Biochemist: An arginine stands beside a patch of isoleucines on the strands of our target, the preprotein translocase subunit SecB from a Prolixibacteraceae bacterium.

The target sequence is: MEQVNINFQLKGIELLDINLNSPQIPLNPERIYNFNINIEQRISKEEKLVIVITSIDLVHEPDKQCHATIKTSCIFFVENILDFVSANSQQIDLPEHFIITLNSISLSTTRGIMFSQFKGTFMHHVLLPILDPSTLKLTKLDAE

The starting nanobody, numbered sequentially along its chain, is: EVQLVESGGGLVQAGGSLRLSCVASGIKNGLHLMAWYRQPPGNERDWVATIAASYTLYADSVKGRFTVSRDNAKNTLYLQMNSLEPEDTATYYCWDLYREIWGQGTLVTVSS

Predicted starting complex, target first:
Amino acid sequence: MEQVNINFQLKGIELLDINLNSPQIPLNPERIYNFNINIEQRISKEEKLVIVITSIDLVHEPDKQCHATIKTSCIFFVENILDFVSANSQQIDLPEHFIITLNSISLSTTRGIMFSQFKGTFMHHVLLPILDPSTLKLTKLDAE
Amino acid sequence: EVQLVESGGGLVQAGGSLRLSCVASGIKNGLHLMAWYRQPPGNERDWVATIAASYTLYADSVKGRFTVSRDNAKNTLYLQMNSLEPEDTATYYCWDLYREIWGQGTLVTVSS
């Protein structure tokens, strides 16, 4: 006899934007980037979707200039999403551990996209680090 | 600035077909997650269909009759509507979920 389960699938992945700003000065091959990461979620009750949008700015530590930006989305179908409708607001209130799960999958997906997109560029050595999942608690609900 | 403009609406007899278009202007990176909604007279907007790069989803009421598609070279979203019923009468809107922009709408009237 089990607790509430969350049934979900990754339905799609999109590269929304990518910019590379090549520096005038050759790069030091050592670890020299700060990753400014923003993760937001948008929910569509009618489609039973949670869309996770990941935005990353790659700022070169020595010169404080942004050398790359990337924005992606991961589209999750959540079959039982309506089990999480708030009694008071008609909004979807997802469990914190599920929010973290979706954000972690989305960040890992973005890491793979970055690896592929940066191959053959001046950013080819850059890899998104592993982050503490507890820091990935960001939510933006789709308001109706 | 990005704008969405729907067209192709009109009067059609039950059982007929229409194709709606939604042209996006001011777009740099093409269309991404897009949807069609409809608003029947005197009612709220209802979801119809959603399209992304490799994924489509339809409301049960239109499944099998409507087909959503897009042409990113033309920045255009399409809705092919077949076997139309009087219940399909509504103003149809395109929605860019990522940019959170609605179109102006196009009226479809299905007569019995």
């Amino acid at each position: 006899m089990e607790q509430v389960n969350i049934n979900f699938q990754l339905k799609g992945i999109e590269l929304l934007d990518i910019n590379l700003n090549s520096p005038q000065i050759p790069l030091n091959p050592e670890r020299i980037y700060n990753f400014n990461i923003n993760i937001e979620q948008r929910i569509s009750k009618e489609e039973k979707l949670v869309i996770v949008i990941t935005s990353i700015d790659l700022v070169h530590e020595p010169d404080k200039q942004c050398h790359a930006t990337i924005k992606t989305s991961c589209i999750f179908f959540v079959e039982n999403i309506l089990d999480f409708v708030s009694a008071n607001s008609q909004q979807i209130d997802l469990p914190e551990h599920f929010i973290i799960t979706l954000n972690s999958i989305s960040l890992s997906t973005t890491r793979g996209i970055m690896f592929s997109q940066f191959k053959g560029t001046f950013m080819h050595h850059v890899l998104l680090p592993i982050l503490d999942p507890s820091t990935l608690k960001l939510t933006k609900l789709d308001a109706e | 600035e990005v704008q969405l403009v729907e067209s192709g609406g009109g009067l059609v007899q039950a059982g007929g077909s229409l194709r709606l278009s939604c042209v996006a202007s001011g777009i740099k990176n093409g269309l991404h997650l897009m949807a069609w909604y409809r608003q029947p007279p005197g009612n709220e907007r209802d979801w119809v269909a959603t399209i992304a790069a490799s994924y489509t989803l339809y409301a049960d009421s239109v499944k099998g009759r409507f087909t959503v598609s897009r042409d990113n070279a033309k920045n255009t979203l399409y809705l092919q509507m077949n076997s139309l019923e009087p219940e399909d009468t509504a103003t149809y809107y395109c929605w860019d979920l990522y940019r959170e922009i609605w179109g102006q709408g196009t009226l479809v009237t299905v007569s019995s």

How does it meet that arginine?

Structural biologist: Its CDR3 reaches target Arg42, while CDR1 lies near target Leu16 and the framework meets target Glu47. All structures and binding effects here are computed, with no experimental measurements behind them.

Biochemist: What does Ala35Pro + Glu100Ile do to the nanobody?

Structural biologist: Ala35 grazes target Glu47, and Glu100 forms a salt bridge with target Arg42. The variant is a poorer predicted binder, with no reliable pose. Lost charge pairing or a proline-strained strand could be responsible.

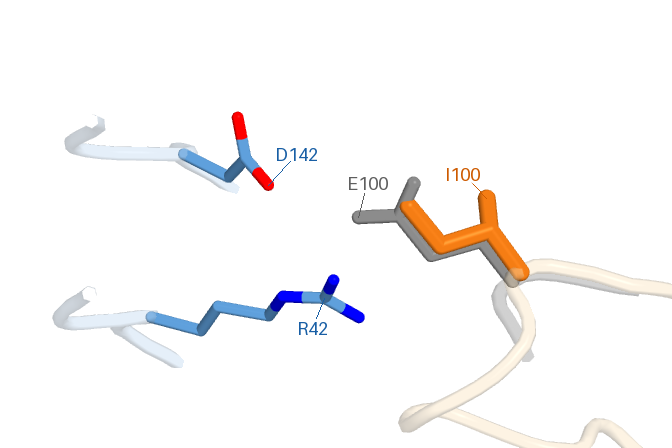
Glu100Ile near target Arg42 and Asp142, with the old side chain gray, the new one orange and target residues blue. Throughout, dashed lines are the polar contacts of just the one model drawn; the text counts only contacts that most of the models share.

Biochemist: And Tyr55Leu, in CDR2?

Structural biologist: Tyr55 rests against target Lys11. The modelled interaction gets stronger, making this the current lead. Leucine packs against target Leu49, which probably prefers a wholly nonpolar neighbor. Nanobody Arg70 also gains a salt bridge to target Glu14.

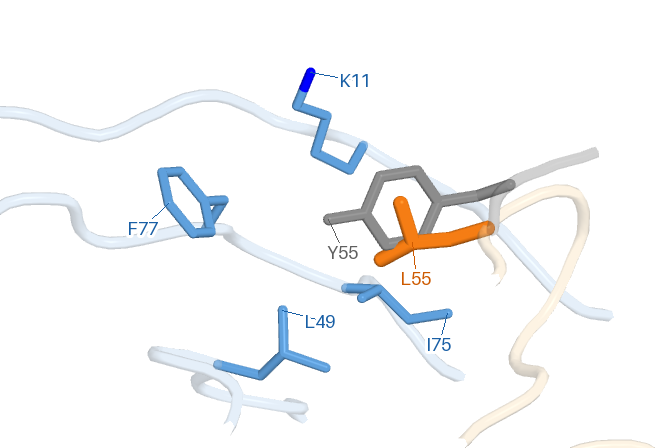
Tyr55Leu with target Lys11, Leu49, Ile75 and Phe77.

Biochemist: What about Leu97Phe, in CDR3?

Structural biologist: In the current lead, Leu97 only brushes target Arg42 and Ile51. Predicted affinity is much higher, and the mutation stays. Phe97 packs against both, and its backbone hydrogen-bonds to the arginine. The ring likely fills space that leucine leaves open, although the Arg70 salt bridge disappears.

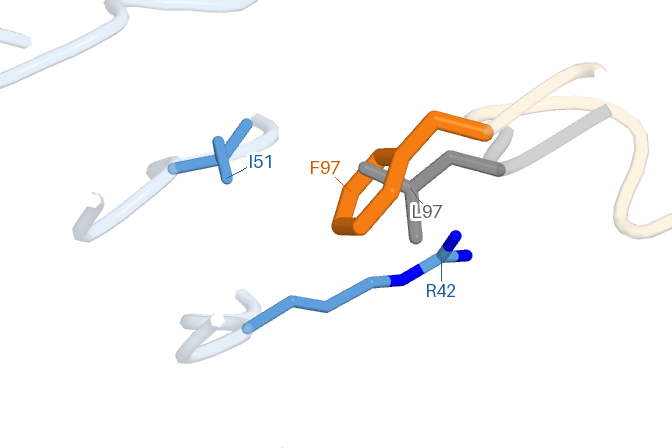
Leu97Phe with target Arg42 and Ile51.

Biochemist: How does Ser54Asn + Tyr98Thr fare?

Structural biologist: Ser54 hydrogen-bonds to the backbone of target Lys11. Tyr98 bonds to target Glu14 and Ser73 and lies against Leu16, Ile51 and Ile53. This is a far poorer predicted binder, lacking a dependable pose. Threonine probably cannot span that surface, but either mutation could contribute.

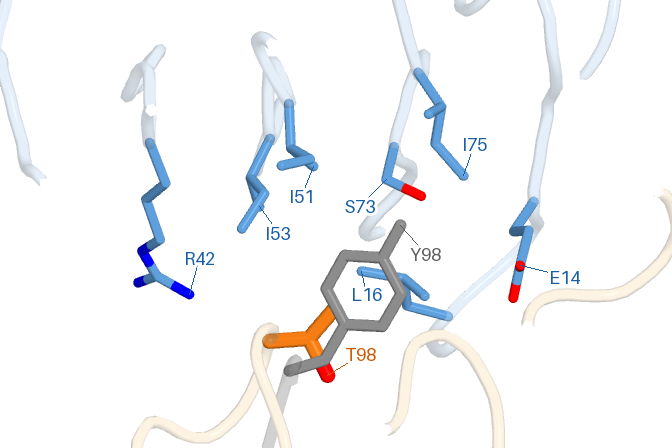
Tyr98Thr with target Glu14, Leu16, Ile51, Ile53 and Ser73.

Biochemist: Suppose we take Leu33Phe + Leu55Phe?

Structural biologist: Leu33, in CDR1, touches target Ile51 and Ile75, with a backbone hydrogen bond to Glu14. Leu55 touches target Lys11 and Leu49. Predicted affinity is higher, and the pair joins the current lead. Phe33 covers target Leu49 and Ile51, while Phe55 adds Ile75 to leucine's contacts. The rings plausibly cover this hydrophobic patch more fully, though neither can be credited alone.

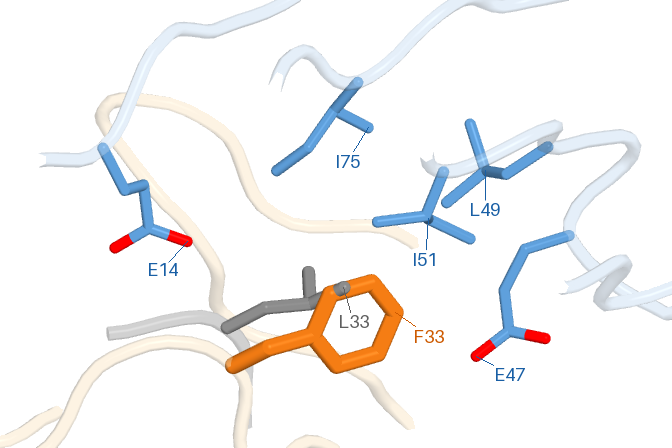
Leu33Phe with target Glu14, Leu49, Ile51 and Ile75.

Biochemist: What happens with Lys28Thr?

Structural biologist: Lys28, in CDR1, hardly reaches target Asn19. Predicted affinity is essentially unchanged, so the current lead stands. Threonine makes no lasting contact, suggesting that this position contributes little.

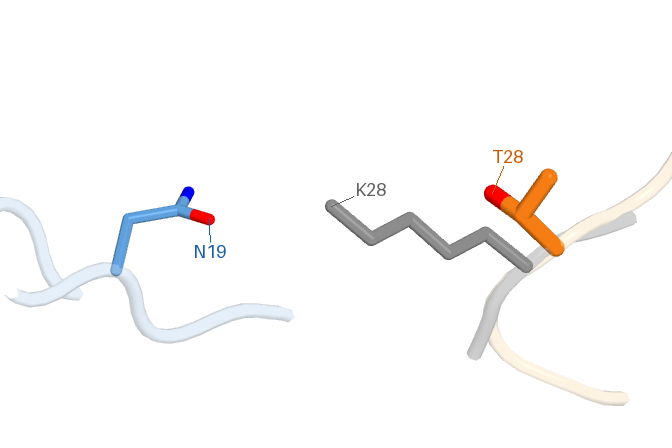
Lys28Thr with target Asn19.

Biochemist: And next door, Asn29Trp?

Structural biologist: Asn29 hydrogen-bonds to target Asp17 and the backbone of Leu16. The modelled interaction gets much weaker. Tryptophan merely skims Leu16, and nanobody Phe97 loses its packing. The bulky ring apparently cannot replace a small amide's bonds at this polar spot.

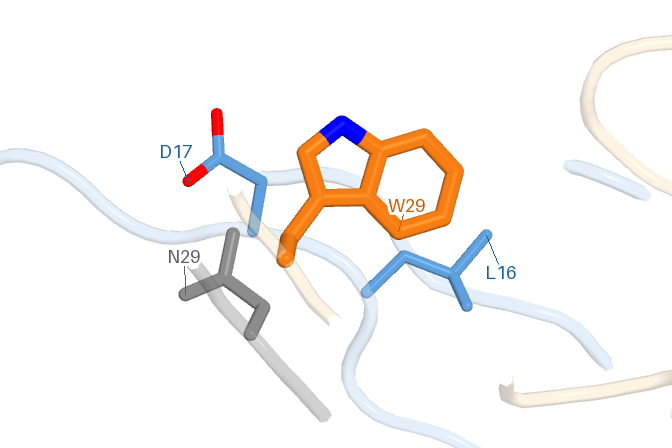
Asn29Trp with target Leu16 and Asp17.

Biochemist: What comes of Phe55Pro + Phe97Tyr?

Structural biologist: Phe55 lies on target Lys11, Leu49 and Ile75, and Phe97 on target Arg42 and Ile51. Predicted affinity is far lower, and no convincing pose emerges. Proline may distort CDR2, or the added hydroxyl may fit badly, but the effects cannot be separated.

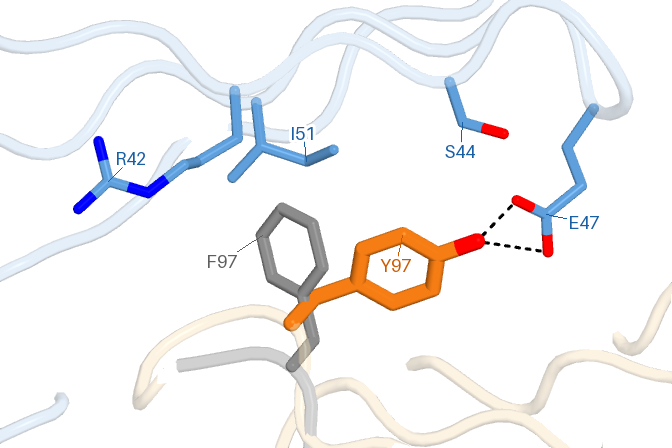
Phe97Tyr with target Arg42, Ser44, Glu47 and Ile51.

Biochemist: How about Ala52Trp, in CDR2?

Structural biologist: Ala52 sits at the fringe of target Glu14 and Ile75. The result is a much poorer predicted binder. Tryptophan reaches target Lys11, Leu49 and Ile75, but nanobody Trp47 loses its hold on target Glu47. It probably crowds a patch that Phe55 already occupies.

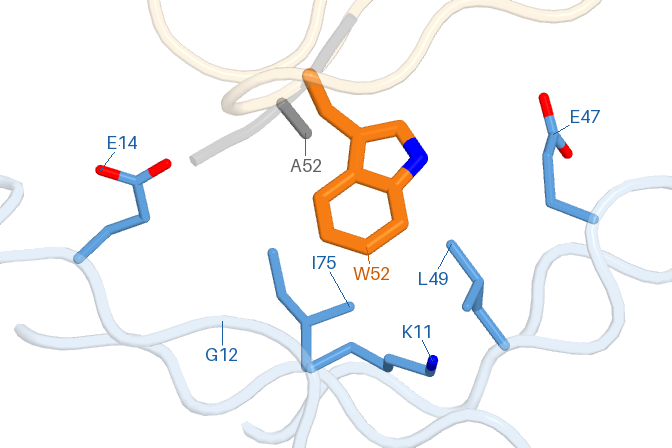
Ala52Trp with target Lys11, Glu14, Glu47, Leu49 and Ile75.

Biochemist: And Thr50Phe + Tyr98His?

Structural biologist: Thr50, in CDR2, packs against and hydrogen-bonds to target Glu47, while Tyr98 spans the surface from target Glu14 to Ile53. The modelled interaction gets far weaker, leaving no trustworthy pose. Phenylalanine has no hydroxyl for the glutamate and histidine is shorter than tyrosine, so either might be at fault.

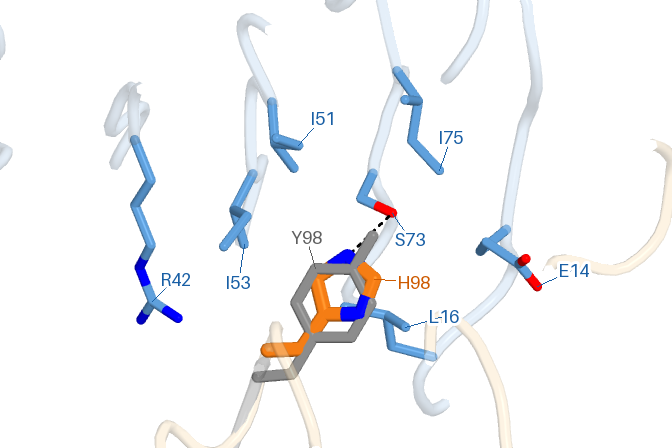
Tyr98His with target Glu14, Leu16, Ile51, Ile53 and Ser73.

Biochemist: What does Asn29Lys do?

Structural biologist: It replaces the amide bonded to target Asp17 and the Leu16 backbone. Predicted affinity is lower. Lysine forms a salt bridge with Asp17 but gives up the backbone bond, so complementary charge seems insufficient to replace asparagine's fit.

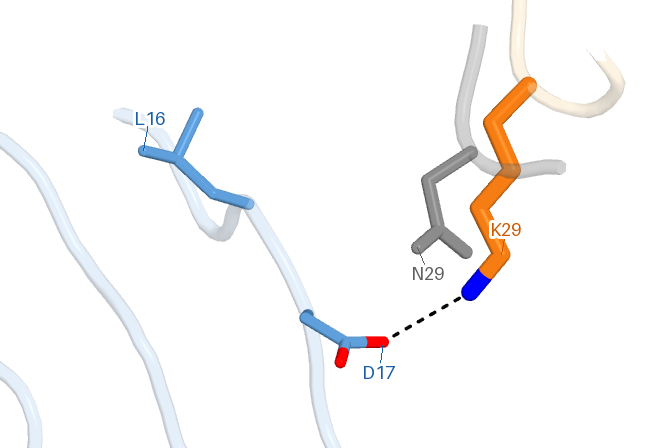
Asn29Lys with target Leu16 and Asp17.

Biochemist: What about His32Tyr, also in CDR1?

Structural biologist: His32 hydrogen-bonds to target Glu14 and nestles against it and Leu16. The variant is a poorer predicted binder. Tyrosine keeps only the Leu16 contact, perhaps because its longer side chain puts the hydrogen-bond donor beyond the glutamate.

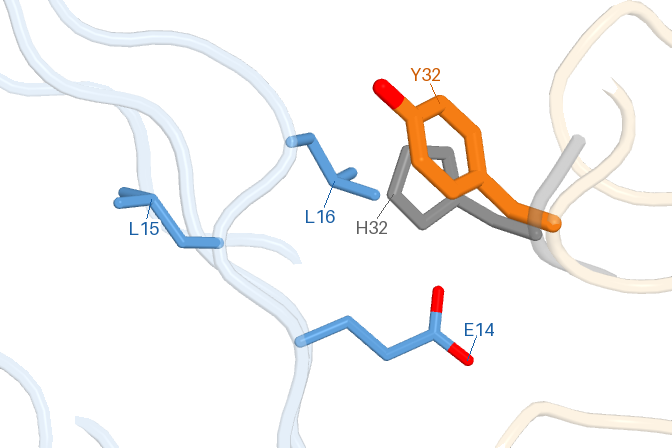
His32Tyr with target Glu14, Leu15 and Leu16.

Biochemist: How does Ala53Lys + Leu57Thr behave?

Structural biologist: Both are in CDR2, with Ala53 against target Gly12 and Glu14, and Leu57 against target Glu47. The modelled interaction gets much weaker. Lys53 touches Glu14 without a salt bridge, Thr57 has no stable contact, and nanobody His32 comes away from the target. Crowding by lysine or lost leucine packing could explain it.

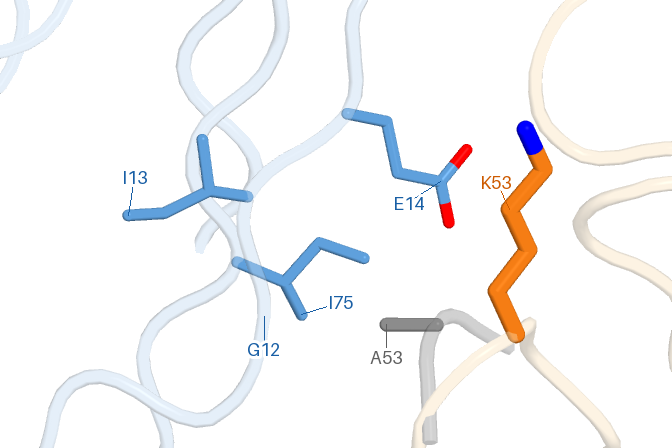
Ala53Lys with target Gly12, Ile13, Glu14 and Ile75.

Biochemist: And Asn29Ile?

Structural biologist: Again, the asparagine's partners are target Leu16 and Asp17. Predicted affinity is far lower. Isoleucine makes no persistent contact, and nanobody Asp46 ends up near the like-charged target Glu46. As with tryptophan and lysine, losing the amide's hydrogen bonding seems costly.

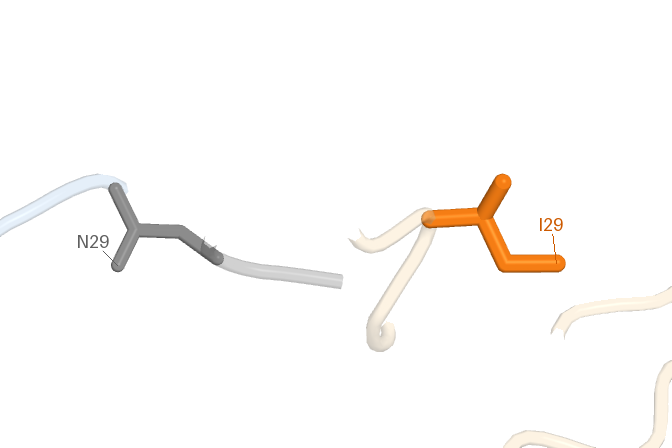
Asn29Ile, with the earlier binder laid onto the new pose.

Biochemist: What is the effect of Phe55Trp?

Structural biologist: Phe55 contacts target Lys11, Leu49 and Ile75. The mutation gives a much poorer predicted binder. Tryptophan gains a hydrogen bond to the Lys11 backbone but leaves Leu49, and nanobody His32 loses its contacts. Leucine and phenylalanine both reach Leu49, so the larger ring is probably a bad fit.

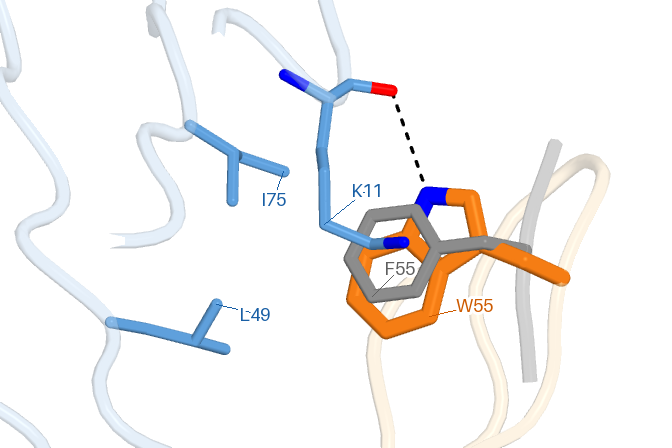
Phe55Trp with target Lys11, Leu49 and Ile75.

Biochemist: And Tyr98Glu?

Structural biologist: Tyr98 bonds to target Glu14 and Ser73 and covers Leu16, Ile51 and Ile53. The modelled interaction gets far weaker, with no credible pose. A carboxylate likely suits neither those hydrophobic residues nor the acidic Glu14. Here the loss traces to position 98 alone.

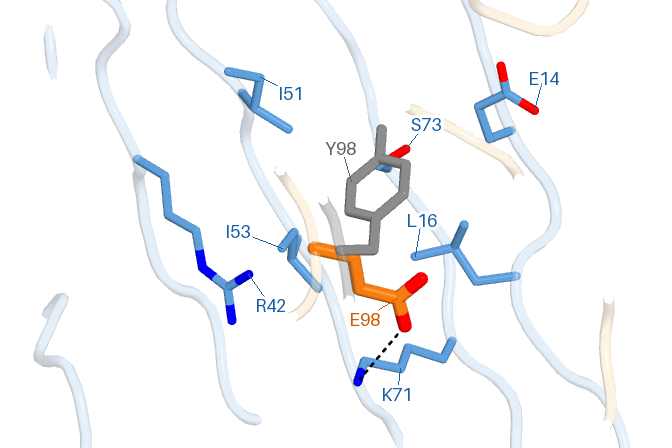
Tyr98Glu with target Glu14, Leu16, Ile51, Ile53 and Ser73.

Biochemist: What about Ala53Gly?

Structural biologist: Ala53 tucks against target Gly12 and Glu14. With glycine, predicted affinity is lower. Its backbone hydrogen-bonds to Glu14, but the packing goes, as does nanobody Tyr98's bond to that glutamate. The methyl group may help seat the loop.

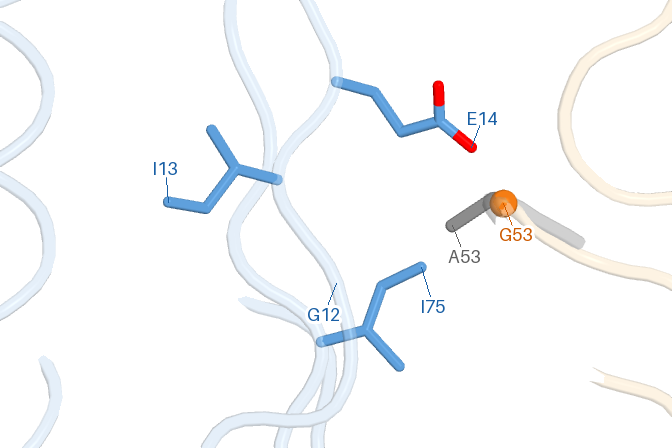
Ala53Gly with target Gly12, Ile13, Glu14 and Ile75.

Biochemist: How does Thr50Ile fare?

Structural biologist: Thr50 touches and hydrogen-bonds to target Glu47. This is a far poorer predicted binder. Isoleucine keeps the packing but cannot make the bond, and nanobody Trp47 loses its own, although Tyr37 gains one. The hydroxyl appears important, and phenylalanine lacks it too.

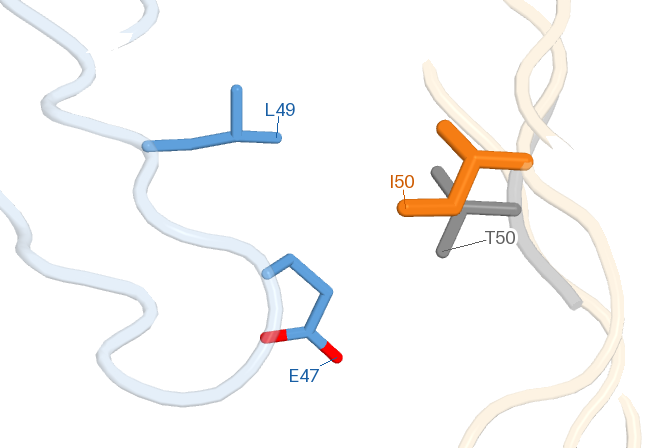
Thr50Ile with target Glu47 and Leu49.

Biochemist: Which design comes out best overall?

Structural biologist: The one carrying Leu33Phe + Tyr55Phe + Leu97Phe. It is a far better predicted binder than the start, with a confidently modelled interface.

Its sequence is: EVQLVESGGGLVQAGGSLRLSCVASGIKNGLHFMAWYRQPPGNERDWVATIAASFTLYADSVKGRFTVSRDNAKNTLYLQMNSLEPEDTATYYCWDFYREIWGQGTLVTVSS

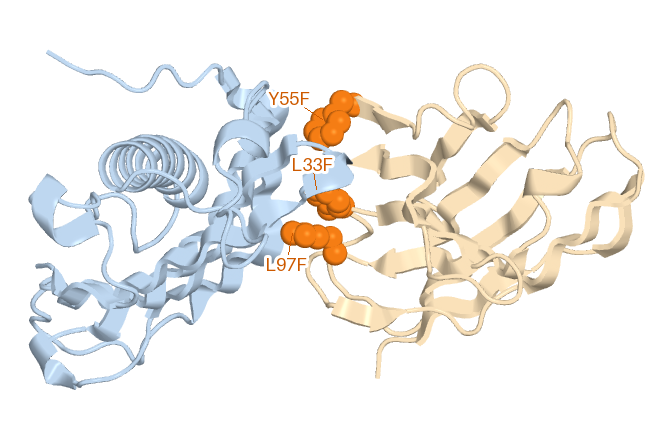
The final complex, with the target pale blue, the binder pale orange and side chains that differ from the start as orange spheres.

Biochemist: So what does this target want from a binder?

Structural biologist: The predictions favor hydrophobic coverage ringed by well-placed polar groups. Phenylalanines at nanobody positions 33, 55 and 97 cover target Leu49, Ile51, Ile75 and Arg42, with the clearest individual gain at 97. Tyr98 supplies both a ring for target Leu16 and Ile53 and a hydroxyl for its polar neighbors.

Around that core, they favor Asn29's amide for target Asp17 and the Leu16 backbone, His32 for target Glu14, Thr50's hydroxyl for target Glu47, and small alanines at 52 and 53. Nanobody Trp47, Leu57 and Glu100 also make contacts, but no variant isolates their value.

The changes to avoid are tryptophan at 29, 52 or 55, glycine at 53, an acid at 98, and trading a fitted hydrogen bond for hydrophobic bulk or charge alone.